# Mutating a minibinder against a RusA family endodeoxyribonuclease

The target is a bacterial RusA family crossover junction endodeoxyribonuclease.

Target sequence: MIEFTIPGEPTGKARPVVTKTGAFTPKKTVLYENLVKTVYSGEILDGFLEANIKAYYAIPKSKPKNKKELMKQGVIRPDKKPDCDNVAKIILDALNGIAYADDKQVVRLTVEKWYSDKPRVEVVLSSVLGRCVFNDH

Starting binder sequence: EERYVIEFEDEKKEGRIEIYPLGNKRAEIIAYDGNEPKYETKAKFEQAFLVAEILKELILLEEQ

Co-folded model of the target and the binder:
Amino acid sequence: MIEFTIPGEPTGKARPVVTKTGAFTPKKTVLYENLVKTVYSGEILDGFLEANIKAYYAIPKSKPKNKKELMKQGVIRPDKKPDCDNVAKIILDALNGIAYADDKQVVRLTVEKWYSDKPRVEVVLSSVLGRCVFNDH
Amino acid sequence: EERYVIEFEDEKKEGRIEIYPLGNKRAEIIAYDGNEPKYETKAKFEQAFLVAEILKELILLEEQ
């Protein structure tokens, strides 16, 4: 089991900008992907994996104090972008060749969106033990 | 308290990165937008300056 935290507000994979000569990825997306790769401190994991992702969004400054307290308590959840799938996509893609050879190794994925005074993404990668079944034939 | 400080600025924005060596080859990194702590994380000390560079670029990318 490997735990790590990506600092800063959750970031999703931006749509590539397509031009006549090709497509390119916005600078913020590239920087965030590099941040994910760099803060990962574990070894390369083999086999089947489970990923648990908790995304903590910044509490909007414009909200009344009572709403901010409900957000801190988890009563009010984020209903803004990036969505759960986009949060997972950028993180799991960035970890290819870093935490695992290929993110197809991830066979269970849980993503949760929360508000917090400390915007960040907490990630847990765990091994899911499988068996070779050749003995059954 | 032992630390490394990287100050940065451009035309409209300034800040700094503080790197605090921790035991066991680790570091705590705090990135400031002006005097406001914007990012806080821990990493391997050997990666700390690379993390700092990325956080600096993220701060400079933001409009204020």

All structures and all effects of sequence changes described here are inferred from computational predictions, not measured.

## Y39E

Binder Y39, on strand 4, packs against target P7 and G8. Judged against the starting template, Y39E confers greatly diminished predicted binding. The model can no longer place the binder reliably. A flat aromatic ring suits a proline and glycine surface, which a charged glutamate probably covers poorly.

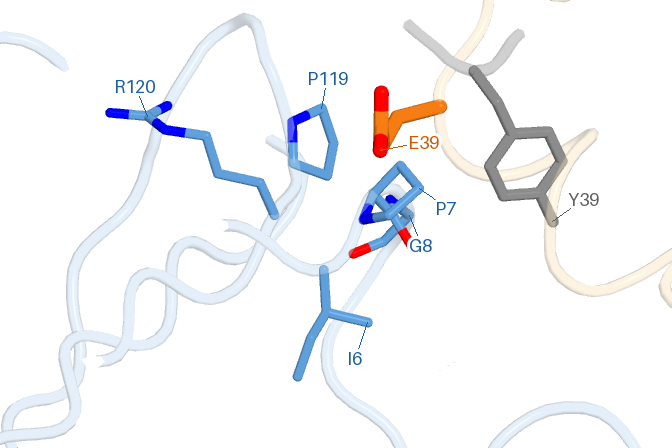
Y39E overlaid on the template's pose near target P7 and G8, with the old side chain gray, the new one orange and target residues blue. Throughout, dashed lines are the polar contacts of just the one model drawn; some don't hold up in repeat predictions, and the text doesn't count them.

## Q47R

Binder Q47, on helix 1, rests against target T38. Per the model, Q47R probably boosts affinity. Arginine keeps that contact and hydrogen-bonds to the backbone of target T38 and Y40, while elsewhere binder E40 gains a salt bridge with target K118. The long, hydrogen-donating side chain seems well suited to carbonyls exposed where the target helix ends. This design becomes the template.

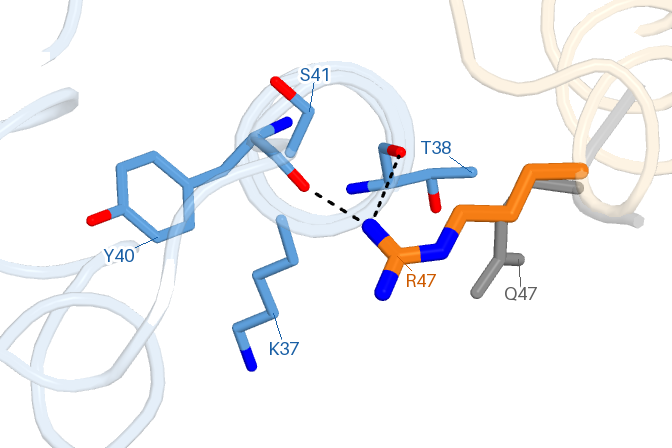
Q47R with target K37, T38, Y40 and S41.

## Y39H/E40D/L55F/E57S

On strand 4, binder Y39 covers target P7 and G8, and E40 pairs with target K118. On helix 1, L55 and E57 touch target L35 and L31, respectively. Variant Y39H/E40D/L55F/E57S is predicted to be strongly affinity-lowering. No dependable docking arrangement emerges. Losing the tyrosine may be enough, although the other mutations could contribute.

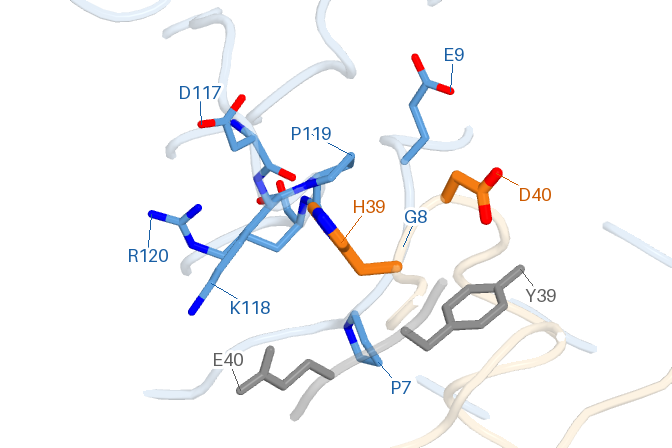
Y39H and E40D overlaid on the template's pose near target P7, G8 and K118.

## T41V/K44L

Both positions lie on binder strand 4. T41 touches target P7 and hydrogen-bonds to the backbone of target T5, while K44 packs against target S41 and bonds to its backbone. If T41V/K44L is engineered into this binder, the target is expected to find it a much tighter partner.

Both hydrogen bonds disappear, but V41 still meets P7 and L44 still meets S41. Burying nonpolar surface may be worth more here than bonds that compete with water, and valine also favors strands. Neither mutation can be credited separately, and both enter the template.

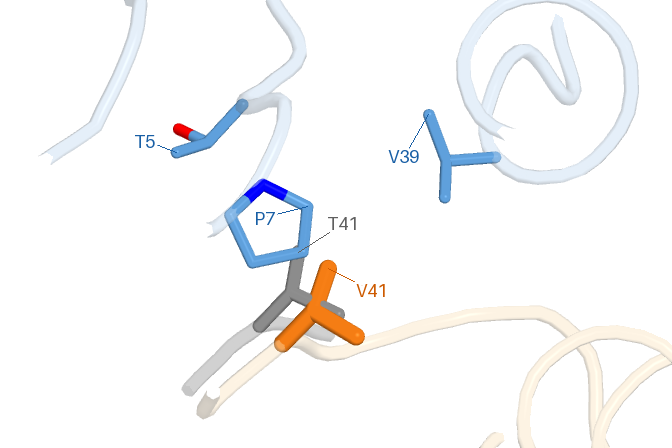
T41V with target T5, P7 and V39.

## V51S/L55F

In binder helix 1, V51 lies against target T38 and L55 against target L35. Think of V51S/L55F as a major downgrade to predicted binding. S51 only grazes T38, while F55 touches both L35 and P7. Serine may leave a polar gap, or the larger ring may crowd the interface.

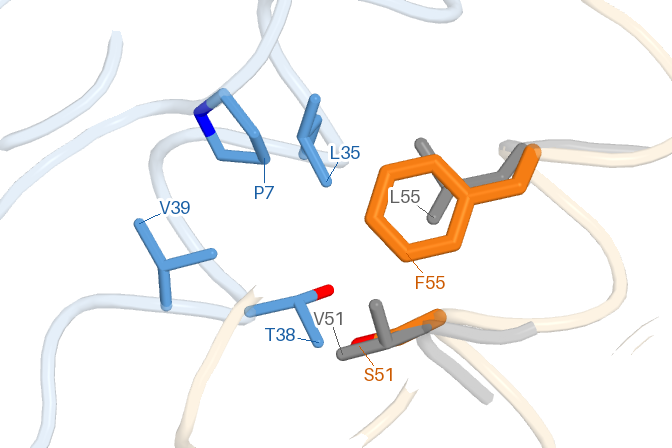
V51S and L55F with target P7, L35, T38 and V39.

## K42T

Binder K42 is on strand 4 but has no persistent contact with the target. With K42T, the binder is modelled to bind about as tightly as the template. Threonine makes no lasting contact either, which probably explains the tolerance. The template keeps lysine.

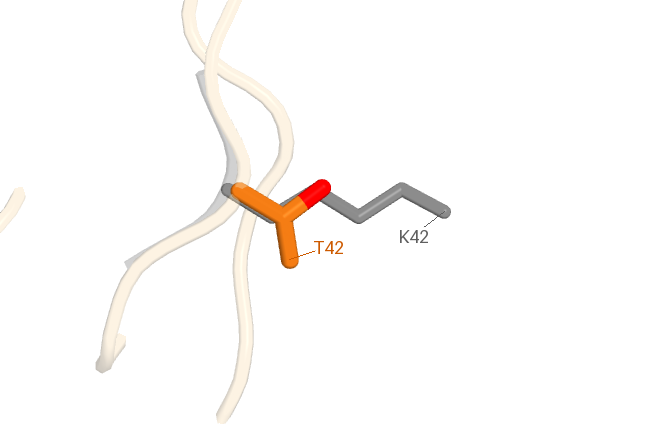
K42T, with no target residue near enough to draw.

## D33E/R47K/L50R/E53D

Binder R47 bonds to the backbone of target T38 and Y40, and both R47 and L50 pack against T38. D33 on strand 3 and E53 on helix 1 have no regular target partners. Relative to the template, D33E/R47K/L50R/E53D confers essentially no change in predicted binding.

K47 retains the bond to Y40 but loses the one to T38. Both K47 and R50 pack against T38, and E33 and D53 stay out of contact. Lysine seems a workable substitute at 47, though opposing effects could cancel. The template is unchanged.

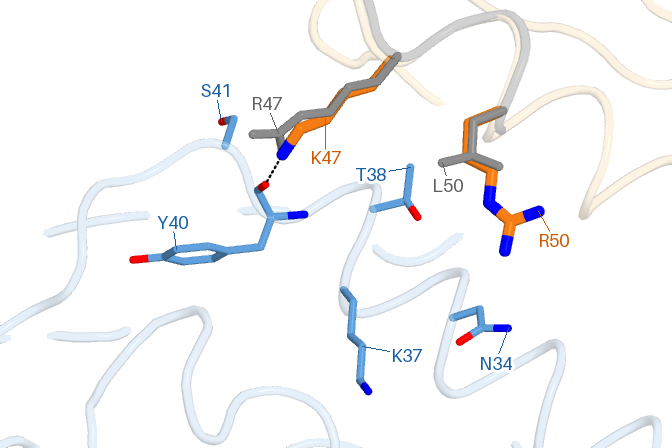
R47K and L50R with target N34, K37, T38, Y40 and S41.

## R47Y

Binder R47 supplies two backbone hydrogen bonds, to target T38 and Y40. According to the model, R47Y probably lowers affinity sharply. Tyrosine still packs against T38 but forms neither bond. Given the results with glutamine and lysine, this site appears to favor a long, flexible, positive donor over a rigid ring.

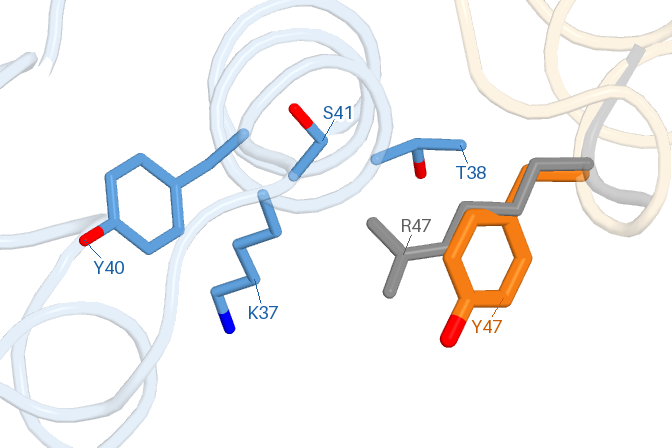
R47Y with target K37, T38, Y40 and S41.

## L44M/L61E

Binder L44 touches target S41, and L61, late in helix 1, lies against target K27 and K28. Variant L44M/L61E is classed by the model as affinity-lowering. M44 still touches S41. E61 packs against K27 and forms a salt bridge with it, but loses K28. An exposed charge pair may not repay the lost packing along the lysine's carbon chain, although methionine could share the cost.

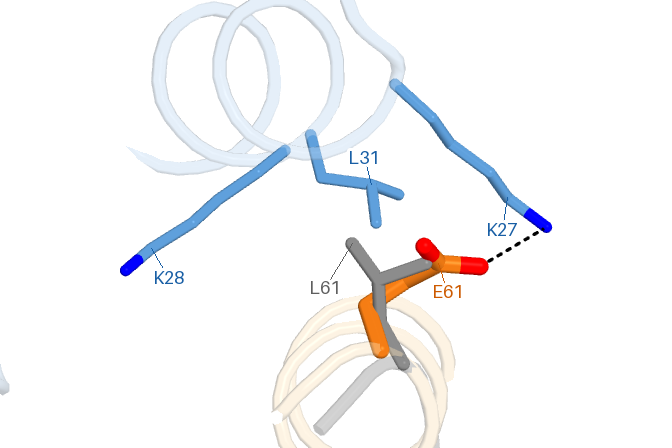
L61E with target K27, K28 and L31.

## Y39L/I54P

Binder Y39 covers target P7 and G8, while I54, in mid-helix, contacts target L31, N34 and L35. If Y39L/I54P is introduced, the target is expected to find the binder a far looser partner. The predicted placement becomes unreliable. Proline lacks the backbone NH that a helix needs, and leucine lacks tyrosine's flat face, so either could be responsible.

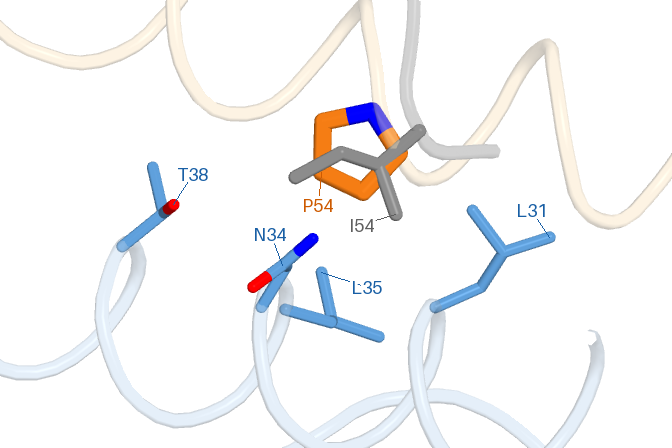
I54P with target L31, N34, L35 and T38.

## E1Q/P37V/L50R/Q64N

Binder L50 packs against target T38. The terminal residues E1 and Q64, and P37 in strand 4, make no sustained target contact. Think of E1Q/P37V/L50R/Q64N as an upgrade to predicted binding.

R50 continues to touch T38 and the other three remain out of contact, so the contacts do not explain the gain. Valine may regularize the strand that carries Y39. L50R appeared earlier in a neutral combination and cannot be singled out. All four mutations join the template.

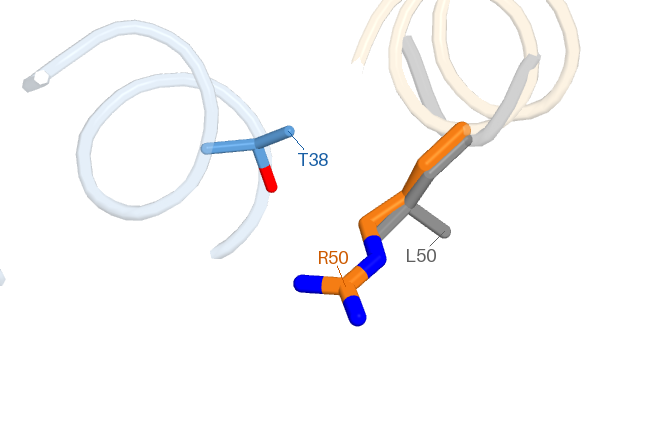
L50R with target T38.

## E53D

Binder E53 sits on helix 1 without a stable target partner. With E53D alone, the binder is computed to hold the target about as tightly as the template does. Aspartate preserves the charge and likewise stays off the interface, so little change is reasonable. Glutamate is retained.

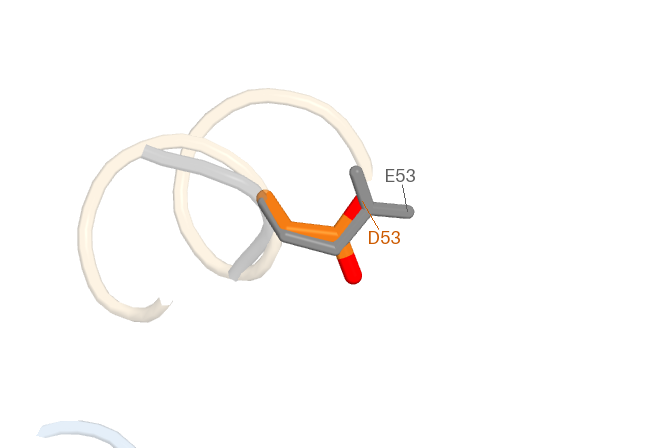
E53D, with no target residue within drawing range.

## Y39L/E40P/R50T/E57R

Binder Y39 packs against target P7 and G8, and E40 now only brushes target P7 and K118. R50 touches target T38, while E57 contacts target L31 and forms a salt bridge with target K27. Compared with the template, Y39L/E40P/R50T/E57R confers severely diminished predicted binding.

The model finds no trustworthy binding orientation. Plausible causes include the missing aromatic ring, a proline distorting the strand, and repulsion between R57 and K27.

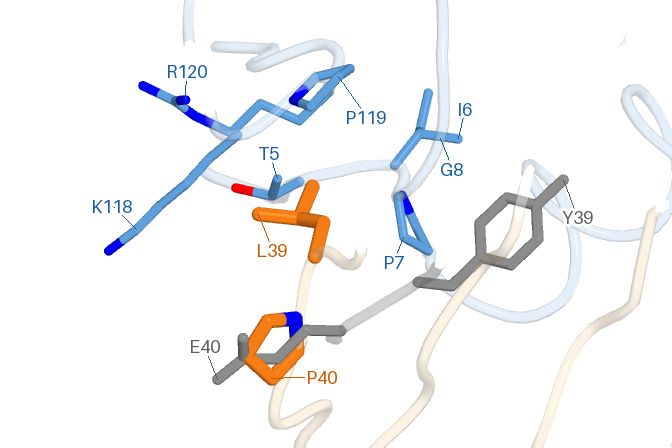
Y39L and E40P overlaid on the template's pose near target P7, G8 and K118.

## E46S/E63P

Neither binder E46, in helix 1, nor E63, in the terminal loop, consistently touches the target. Per the model, E46S/E63P probably does not alter affinity appreciably. The replacements also stay clear, and a proline beyond the helix likely has little structure to disrupt. Neither is carried forward.

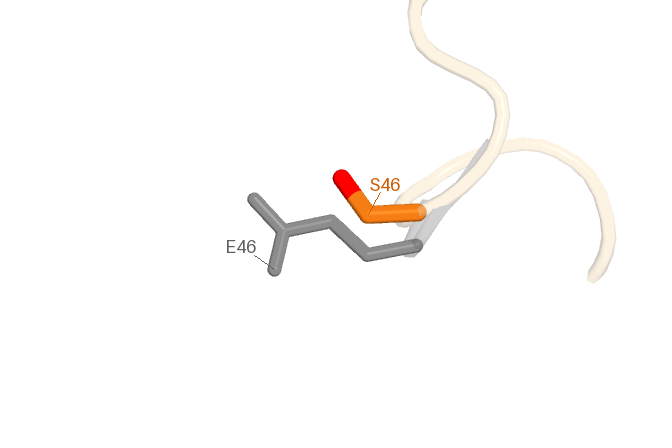
E46S, with no target residue close enough to show.

## Y39R/E40H/I54F/L58W

Binder Y39 lies over target P7 and G8, with E40 grazing P7 and K118. I54 contacts target L31, N34 and L35, and L58 also meets L31. Variant Y39R/E40H/I54F/L58W is predicted to be strongly affinity-lowering. No well-defined complex is obtained. Two bulky rings may overfill the helical interface, but the simultaneous loss of Y39 prevents a firm conclusion.

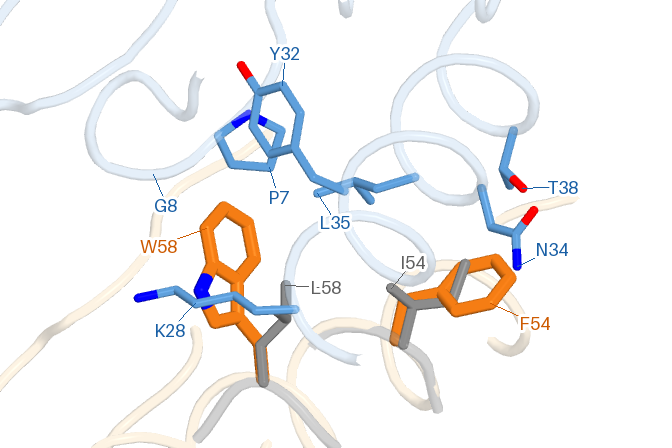
I54F and L58W with target residues including K28, Y32, N34 and L35.

## L61W

Binder L61 rests against target K27 and K28. If L61W is built into the binder, the target is predicted to find it a looser partner. Tryptophan touches the same two lysines, so the contacts alone do not account for the loss. Together with the glutamate design, this suggests that a medium-sized aliphatic side chain fits best.

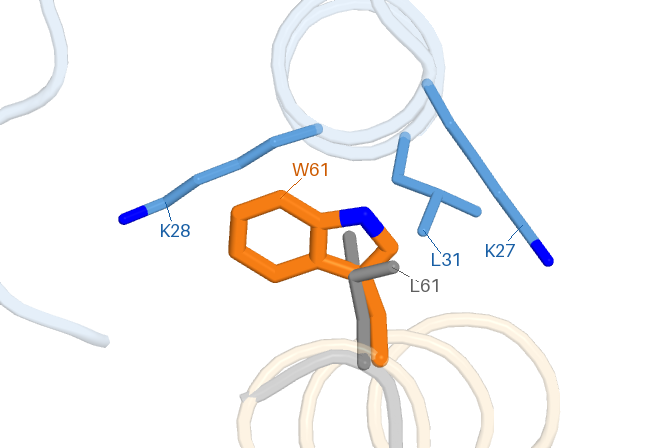
L61W with target K27, K28 and L31.

## Q1E/L44Y/R50K/E62A

Binder L44 touches target S41 and R50 touches target T38, whereas the loop residues Q1 and E62 have no lasting target contacts. Think of Q1E/L44Y/R50K/E62A as a downgrade to modelled binding. Y44 and K50 keep the same partners and the loop positions gain none, leaving the cause unclear. Both replacements of L44 occur in designs that fare worse, but neither is tested alone.

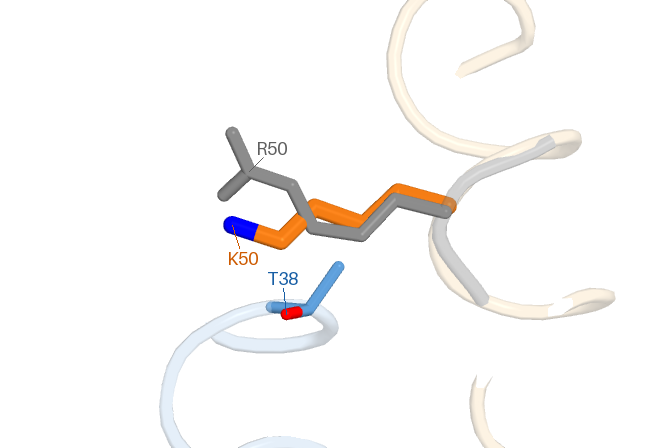
R50K with target T38.

## E14K/I17V/E36K/N64Q

Binder E36, on strand 4, forms a salt bridge with target K61. E14 and I17 on strand 2, and the terminal N64, do not regularly meet the target. With E14K/I17V/E36K/N64Q, the binder is predicted to bind about as tightly as the template.

K36 now places a positive charge near K61, and the other three stay out of contact. The salt bridge seems to contribute little, perhaps because flexible lysines can move apart in water. The template stands.

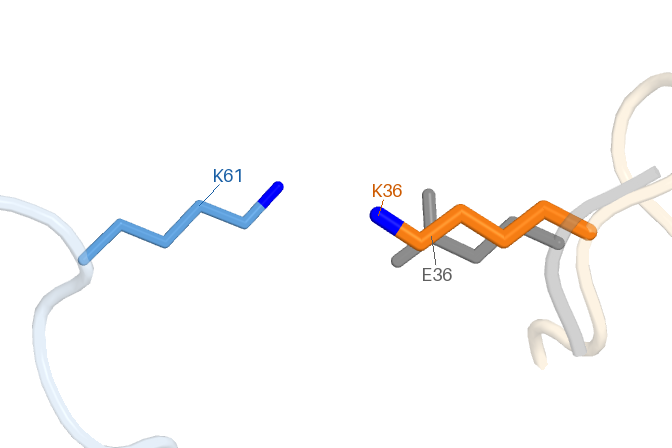
E36K with target K61.

## The final design

The best design overall carries E1Q/P37V/T41V/K44L/Q47R/L50R/Q64N. Its predicted binding is far better than that of the starting binder, and its interface is modelled with confidence.

Final binder sequence: QERYVIEFEDEKKEGRIEIYPLGNKRAEIIAYDGNEVKYEVKALFERAFRVAEILKELILLEEN

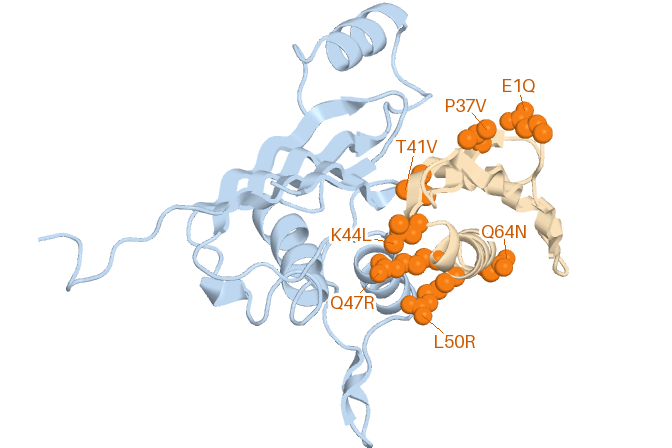
The final complex, with the target pale blue, the binder pale orange and side chains that differ from the start as orange spheres.

## What the target wants from a binder

On binder strand 4, the predictions favor tyrosine at 39, covering target P7 and G8. Every design that replaces it loses a reliable placement, although only Y39E isolates the position. They also favor the nonpolar pair V41 and L44, against target P7 and S41.

On helix 1, the predictions favor a long, positive hydrogen-bond donor at 47, with arginine reaching the backbone of target T38 and Y40. Aliphatic V51, I54, L55, L58 and L61 follow the target helix from T38 past L35 and L31 to K28 and K27. Support for keeping them comes mostly from combined mutations. R50 is accommodated beside T38, and E57 complements K27.

The predictions argue against aromatic residues at 47 or 61 and, less directly, against enlarging the aliphatic residues, making them polar, or placing proline within the contacting helix or strand. Binder positions 42, 46, 53 and 63 tolerate the changes tried, and the salt bridge from E36 appears dispensable. Overall, the model favors well-fitted nonpolar packing, anchored by Y39 and the backbone hydrogen bonds of R47.